An arginine on a helix of the 50S ribosomal protein L7ae from Eubacteriales keeps unusual company: two aromatic rings and another arginine, all from a nanobody (VHH). L7ae is our target, and the nanobody is our binder. All structures here are predicted, and the binding verdicts are computed from them rather than measured.

Target sequence: MLNKEKAASLLGLAMKAGQVVSGEFSAEKTIRSGKAHLVILSEDASENTRKKFTNMAVWYKVPVTEFLPKADLGRRIGKGERSVAAVTDKNLAEAIKKQLGIQTEA

Starting nanobody: EVQLVESGGGVVQPGGSLRLSCAASGFTFSHFSMSWVRQAPGKGPEWVSWIGKSGDRQFYADSVKGRFTISRDNSKNTLYLQMNSLRPEDTALYYCARDGFLVEYLGGRYSSQGTLVTVSS

Co-folded model of the target and the binder:
Amino acid sequence: MLNKEKAASLLGLAMKAGQVVSGEFSAEKTIRSGKAHLVILSEDASENTRKKFTNMAVWYKVPVTEFLPKADLGRRIGKGERSVAAVTDKNLAEAIKKQLGIQTEA
Amino acid sequence: EVQLVESGGGVVQPGGSLRLSCAASGFTFSHFSMSWVRQAPGKGPEWVSWIGKSGDRQFYADSVKGRFTISRDNSKNTLYLQMNSLRPEDTALYYCARDGFLVEYLGGRYSSQGTLVTVSS
Repeated sequence: MLNKEKAASLLGLAMKAGQVVSGEFSAEKTIRSGKAHLVILSEDASENTRKKFTNMAVWYKVPVTEFLPKADLGRRIGKGERSVAAVTDKNLAEAIKKQLGIQTEA
Repeated sequence: EVQLVESGGGVVQPGGSLRLSCAASGFTFSHFSMSWVRQAPGKGPEWVSWIGKSGDRQFYADSVKGRFTISRDNSKNTLYLQMNSLRPEDTALYYCARDGFLVEYLGGRYSSQGTLVTVSS
């Protein structure tokens, strides 16, 4: 069962713990450096942003999912509108994925 | 459990066409966007195409745009990739993936073995 509200709350907790970067520049740097454990694209991200970050996440073997409109994604992490964010803590990324129905079977 | 089973790969000459299929089970297919991802021998994985859950939006990597067409049939729980004007650089193992996919874990319980496409003279 998807629990989008709990996933969004976990994202906010991850941000308070210093485990979220957001915006295209910071997210790209974090993905390329191997520190990203989940990439979140906003539901209304532009075609170019979606293509860029989906391909990058695939190349660096990082899970990528669509979640929240730009306004809500930004609000949950205490920022203005955001099209992309990356979660840098493995355990928090797994918890968010679980709430979004993204299984991580061993 | 989630299962994704790819088929339709094969050996084809440059300029040829193939149609890949991906049969999905173990989840509500129509609730998730889907992607095709490929991995050429000795290389890292590459995203190829994406389609939204209703099929009304599609995006393509620049390397395949205009040659490949992604589609889905939610009544049959099936994802498709029509590949035209194939080139040797399209040679790869092709995987379908549900939204939120973990490419490094494609060998897990809900992942598949992919379908091999070889383009050579």

Numbering runs sequentially along each chain, with no antibody scheme. At the start, binder Trp50 and Phe59 rest against that arginine, target Arg50, with binder Arg57 nearby. Binder Trp47 covers target Lys51, Thr54, Asn55 and Val58, while binder Asp99 and Gly100 hydrogen-bond to the target strand running from Val64 to Glu66.

## Round 1: positions 32 and 98

Relative to the start, p.Phe32Val + p.Arg98Tyr makes the predicted interaction weaker. Binder Phe32 has no consistent partner, whereas binder Arg98 hydrogen-bonds to the backbone of target Gly101. The variant cannot be placed reliably on the target. Losing that bond or the ring's bulk may matter, but we cannot separate the two.

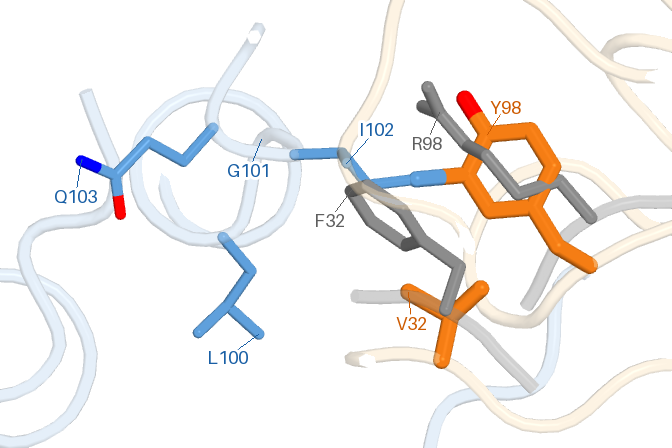
Binder mutations p.Arg98Tyr + p.Phe32Val, with old side chains in gray, new ones in orange, and target Leu100 to Gln103 in blue. Each close-up shows one of several predicted models, with close polar atoms joined by dashes; the description keeps to bonds found in a majority of the models.

## Round 2: position 100

Should p.Gly100His be made, recognition of the target is expected to deteriorate. Binder Gly100 shares a backbone hydrogen bond with target Val64, and with histidine no convincing complex forms. Glycine has no side chain, so it plausibly permits a close approach or a backbone shape that larger residues do not.

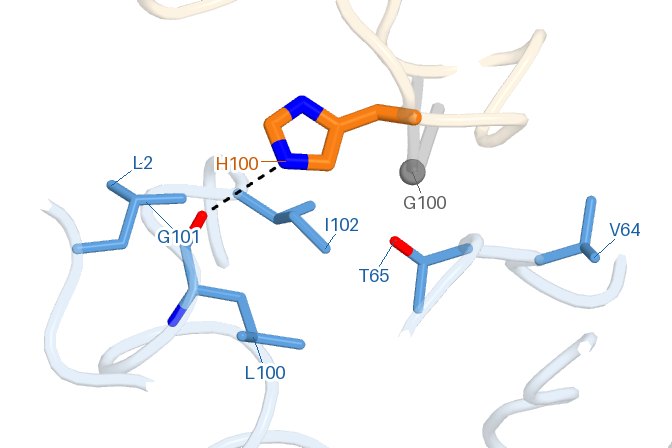
The site of p.Gly100His, with target Val64, Thr65 and Ile102.

## Round 3: positions 57, 100 and 104

I read p.Arg57Tyr + p.Gly100Arg + p.Glu104Asp as a predicted loss for binding. Tyrosine removes a positive charge near target Arg50, and binder Glu104 has no regular contact to lose. The new arrangement is uncertain, though round 2 makes the glycine replacement a reasonable suspect.

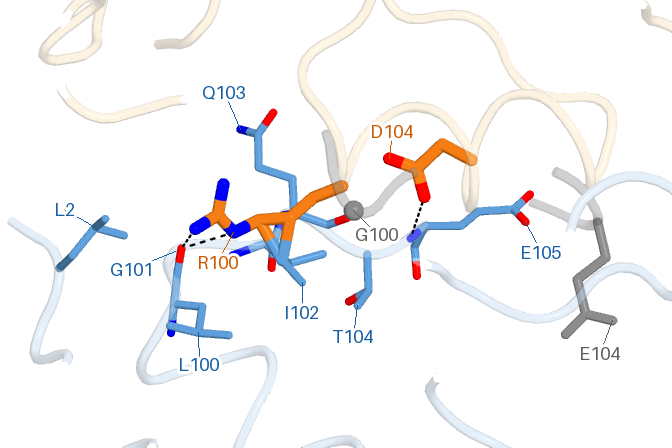
Binder p.Gly100Arg + p.Glu104Asp, with target Leu2 and Leu100 to Glu105.

## Round 4: positions 100 to 102

Carrying p.Gly100Lys + p.Phe101His + p.Leu102Phe, the modelled complex appears less stable than the starting one. Binder Gly100 and Phe101 both meet target Val64, while binder Leu102 has no steady partner. A long lysine and a more polar ring may suit that valine poorly, but the model is too uncertain to show it.

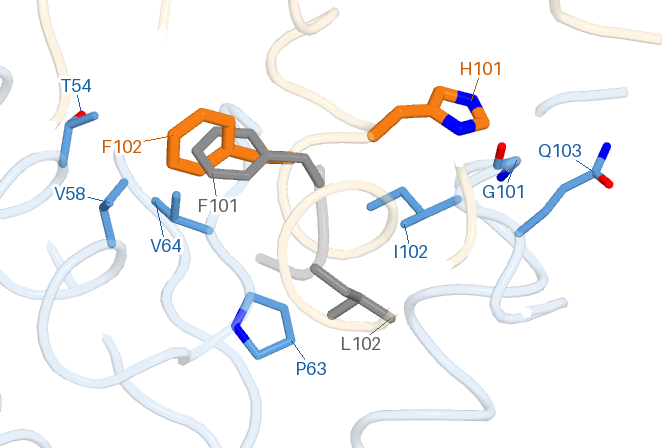
Binder p.Phe101His + p.Leu102Phe, with target Thr54, Val58, Val64 and Ile102.

## Round 5: positions 32, 57 and 102

The p.Phe32Met + p.Arg57Trp + p.Leu102Gln variant's predicted engagement with the target fades. Of the three original residues, only Arg57 has a consistent target neighbor, the like-charged Arg50. The variant finds no dependable placement, and the contacts do not explain why.

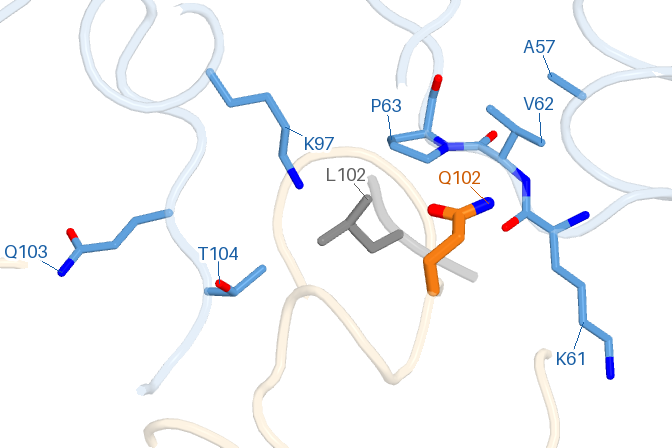
The site of p.Leu102Gln, with target Ala57, Lys61, Val62 and Pro63.

## Round 6: positions 59 and 98

Predicted binding with p.Phe59Leu + p.Arg98Asn holds about level. Leucine covers target Glu47, Arg50 and Lys51 as phenylalanine does, suggesting that a ring is optional here. Asparagine gives up the bond to target Gly101. Elsewhere, binder Val103 reaches target Val62 and binder Arg109 leaves target Glu105. With no net gain, neither mutation is kept.

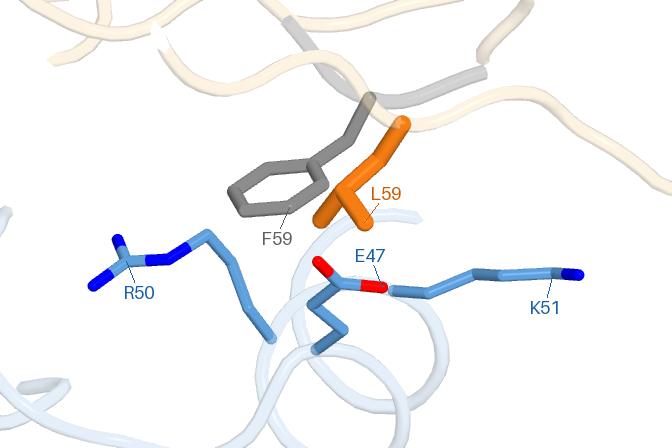
Binder p.Phe59Leu beside target Glu47, Arg50 and Lys51.

## Round 7: positions 57 and 98

Compared with the start, p.Arg57Glu + p.Arg98Met weakens the computed interaction. Glutamate could in principle attract target Arg50, but methionine's side chain cannot donate a hydrogen bond to target Gly101. No trustworthy complex emerges. Since round 6 tolerates losing that bond, its absence seems an incomplete explanation.

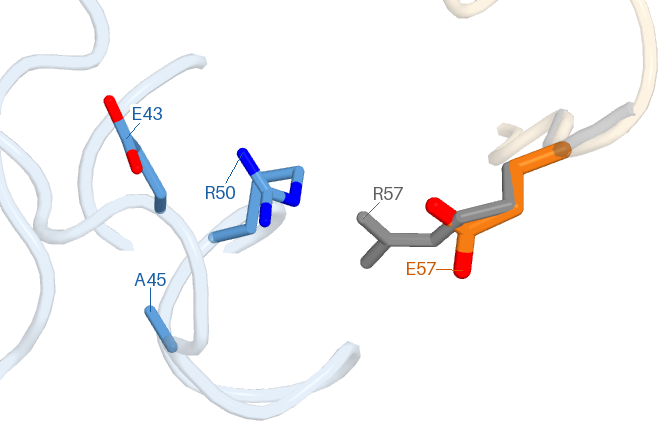
Binder p.Arg57Glu, laid onto the earlier pose, with target Glu43, Ala45 and Arg50.

## Round 8: positions 57 and 100

If we make p.Arg57Asp + p.Gly100Leu, recognition is predicted to decline. An acid again replaces the arginine near target Arg50, and the binder again has no well-defined position. Leucine may crowd the backbone pairing with target Val64. The start remains the best design so far.

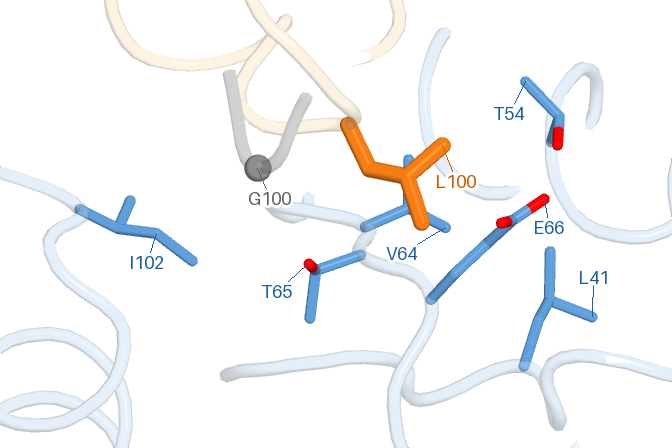
Binder p.Gly100Leu, laid onto the earlier pose, with target Leu41, Thr54 and Val64 to Glu66.

## Round 9: positions 50 and 109

As I see it, p.Trp50Tyr + p.Arg109Lys is a gain for predicted binding. Tyrosine keeps a ring against target Arg50 and adds a hydrogen bond to target Glu66, whose carboxylate suits a hydroxyl donor. Binder Lys109 only grazes target Glu105, where arginine packs, and binder Lys53 comes near the like-charged target Lys4. The new bond is a plausible cause, although neither mutation is tested alone. Both carry forward.

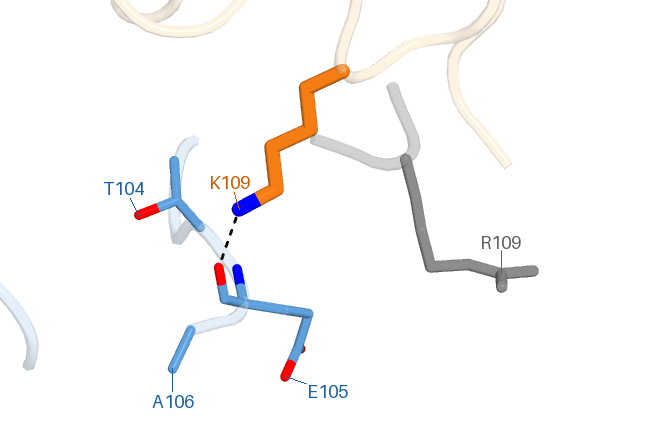
Binder p.Arg109Lys beside target Thr104, Glu105 and Ala106.

## Round 10: positions 31, 101 and 109

With p.His31Glu + p.Phe101Leu + p.Lys109Arg, the modelled complex appears more stable than that of the best design so far. Binder Glu31 lies against target Leu2, whereas histidine has no lasting contact. Binder Phe101 by now rests on target Ile102, Gln103 and Thr104, which leucine lets go, and the restored Arg109 has no regular partner.

Meanwhile, binder Arg57 gains target Asp44 and binder Leu106 gains target Val58, so the benefit may be spread across the interface. All three mutations are kept.

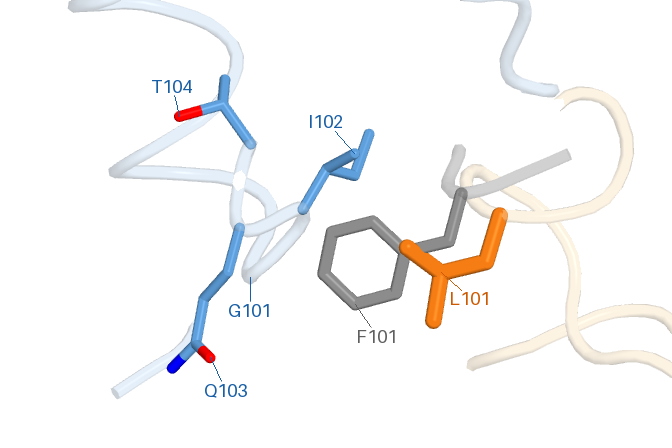
The site of p.Phe101Leu, with target Gly101 to Thr104.

## Round 11: position 110

The p.Tyr110Phe variant's engagement with the target is predicted to intensify greatly. Binder Tyr110 merely brushes target Glu105, and phenylalanine, lacking the hydroxyl, makes no persistent contact. The effect therefore seems indirect, perhaps a resettling of the preceding binder loop: its Arg98, Asp99 and Leu102 gain packing on target Ile102, Glu66 and Thr54, respectively.

Binder Tyr60 loses a backbone hydrogen bond to target Lys51, and binder Lys65 parts from target Glu47 and Lys51. This variant becomes the best design so far.

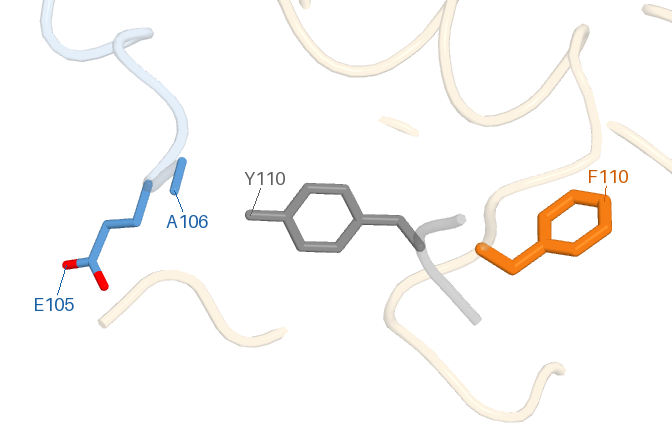
The site of p.Tyr110Phe, with target Glu105 and Ala106.

## Round 12: positions 50 and 57

Against the best design so far, p.Tyr50Trp + p.Arg57Gly makes the predicted interaction far weaker. Binder Arg57 now hydrogen-bonds to the backbone of target Glu43 and Ala45 and leans on Asp44, a reach glycine cannot match. Tryptophan also lacks the hydroxyl offered to target Glu66. Both losses may contribute, though the variant's geometry is unresolved.

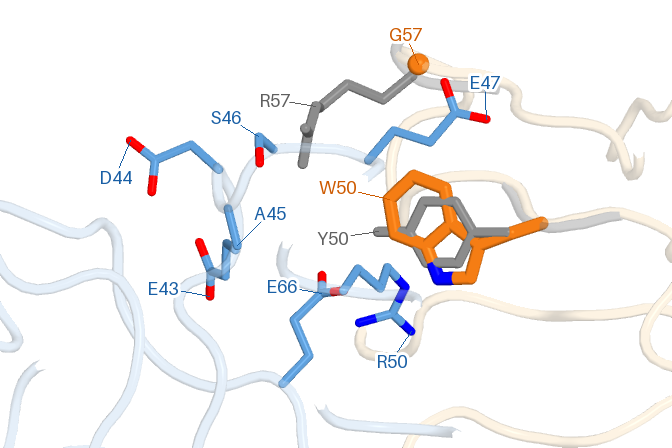
Binder p.Arg57Gly + p.Tyr50Trp, laid onto the earlier pose, with target Glu43 to Glu47, Arg50 and Glu66.

## Round 13: positions 50, 53 and 102

Should we introduce p.Tyr50Asn + p.Lys53Ser + p.Leu102Gln, recognition is expected to deteriorate sharply. The binder gives up its ring on target Arg50, its salt bridge to target Glu43 and its leucine against target Thr54. No reliable complex results, and the neutral polar replacements presumably cannot fill those roles.

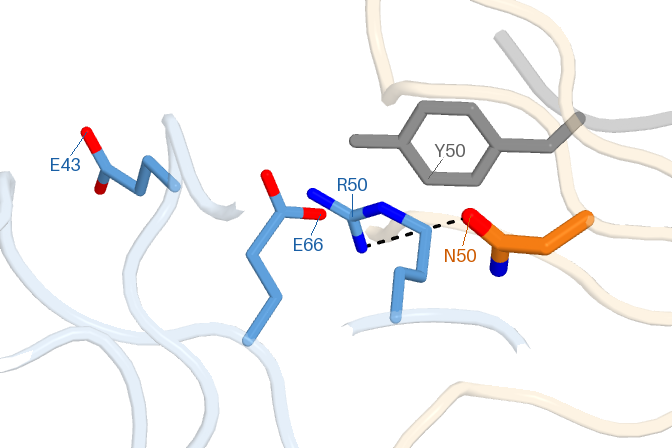
The site of p.Tyr50Asn, with target Glu43, Arg50 and Glu66.

## Round 14: position 103

To my eye, p.Val103Leu is a large loss for predicted binding. Binder Val103 fits against target Ala57, Val58 and Val64, between helix and strand. Leucine keeps Val58 but otherwise moves to target Lys61, Val62 and Pro63. Binder Arg98 and Leu102 lose their packing, while the Tyr60 and Lys65 contacts return, undoing much of round 11's rearrangement. One extra carbon appears too much for this spot.

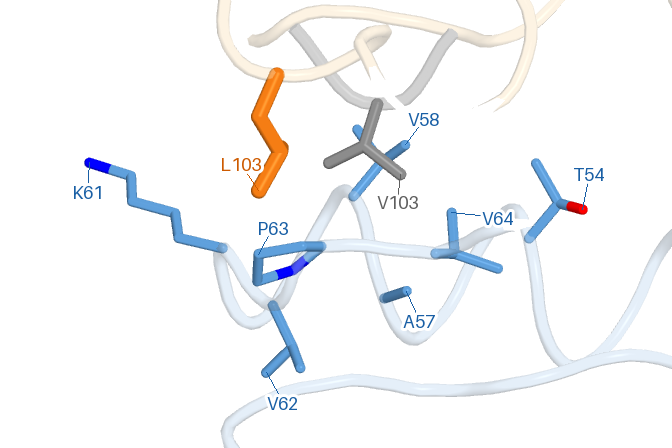
Binder p.Val103Leu among target Ala57, Val58 and Lys61 to Val64.

## Round 15: positions 98 to 100

Bearing p.Arg98Ile + p.Asp99Phe + p.Gly100Ser, the modelled complex looks far less stable. Isoleucine loses the bond to target Gly101. Phenylalanine spreads over target Leu41, Thr54 and the strand, but forfeits aspartate's hydrogen bonds to target Thr65 and the Glu66 backbone. Serine bonds to target Thr65, whereas glycine by now only skims target Val64 and Ile102.

The binder shifts, and its Glu31 loses a salt bridge to target Lys4. Broader packing apparently fails to make up for the lost polar contacts.

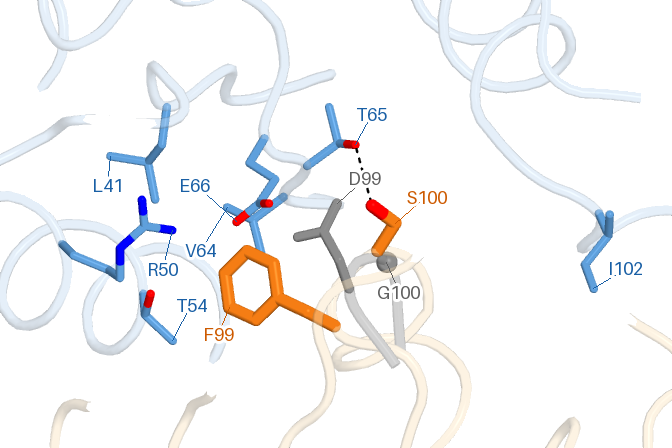
Binder p.Asp99Phe + p.Gly100Ser, with target Leu41, Thr54 and Val64 to Glu66.

## Round 16: positions 53, 57 and 106

Computed binding with p.Lys53Arg + p.Arg57Ser + p.Leu106Tyr worsens greatly. Binder Arg53 keeps lysine's charge but not its salt bridge to target Glu43. Serine releases the target loop from Glu43 to Ala45, and tyrosine leaves target Val58. The binder moves, and its Trp47 gains target Thr54, Asn55 and Val58 while its Glu31 loses target Leu2 and Lys4. A looser hold on the acidic loop may underlie the movement.

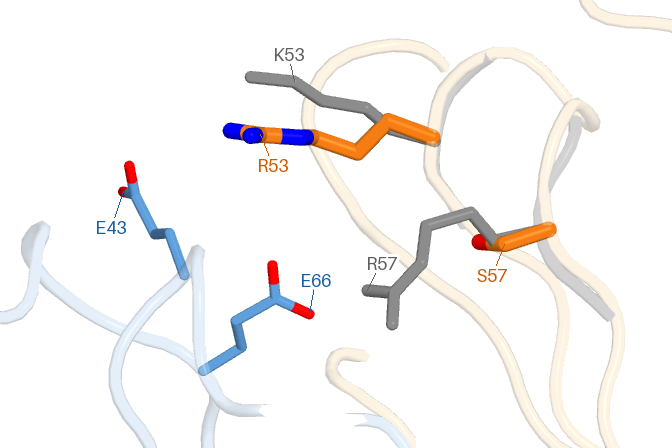
Binder p.Arg57Ser + p.Lys53Arg, with the old binder laid onto the new pose, near target Glu43 and Glu66.

## Round 17: positions 31, 50 and 103

For p.Glu31Asp + p.Tyr50Trp + p.Val103Ile, predicted engagement fades steeply. The shorter aspartate no longer holds target Leu2 or Lys4. Tryptophan stays on target Arg50 without bonding to Glu66. Isoleucine trades target Ala57 and Val64 for Lys61 and Val62, much as leucine does in round 14. Each mutation looks conservative, yet each drops a contact, and their shares of the loss are unknown.

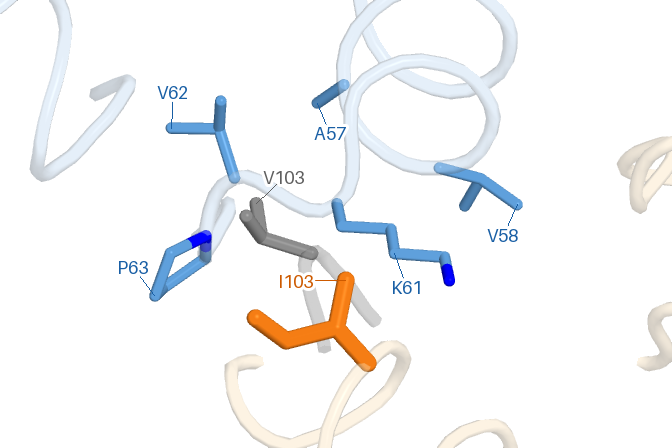
Binder p.Val103Ile, with the old binder laid onto the new pose, near target Ala57, Val58, Lys61 and Val62.

## What the predictions favor

The best design overall comes from round 11. It carries p.His31Glu + p.Trp50Tyr + p.Phe101Leu + p.Tyr110Phe, has a confidently modelled interface, and is predicted to bind far better than the start.

Final nanobody: EVQLVESGGGVVQPGGSLRLSCAASGFTFSEFSMSWVRQAPGKGPEWVSYIGKSGDRQFYADSVKGRFTISRDNSKNTLYLQMNSLRPEDTALYYCARDGLLVEYLGGRFSSQGTLVTVSS

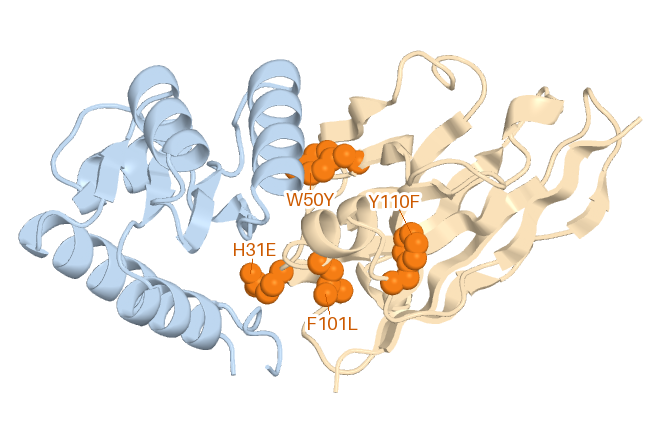
The whole final complex, with the target pale blue, the binder pale orange and side chains that differ from the start as orange spheres.

At the center, the predictions favor tyrosine at binder position 50, with a ring for target Arg50 and a hydroxyl for target Glu66. Binder Ser33 also bonds to that glutamate, and binder Asp99 bonds to target Thr65 and the Glu66 backbone. Around them, long charged side chains are preferred: binder Lys53 and Arg57 at the target's acidic loop, Glu31 at target Lys4, and Arg98 at the target Gly101 backbone. These preferences rest on contacts and combined mutations, so they are inferences.

Nonpolar side chains follow the target helix, including binder Trp47, Phe59, Leu102 and Leu106. Single mutations give the clearest advice on the binder: glycine at 100, a compact valine at 103, and phenylalanine over tyrosine at 110, even without direct contact. The predictions disfavor enlarging positions 100 or 103 and, less certainly, trading hydrogen bonds for bulk or removing binder Arg57 merely because a target arginine lies nearby.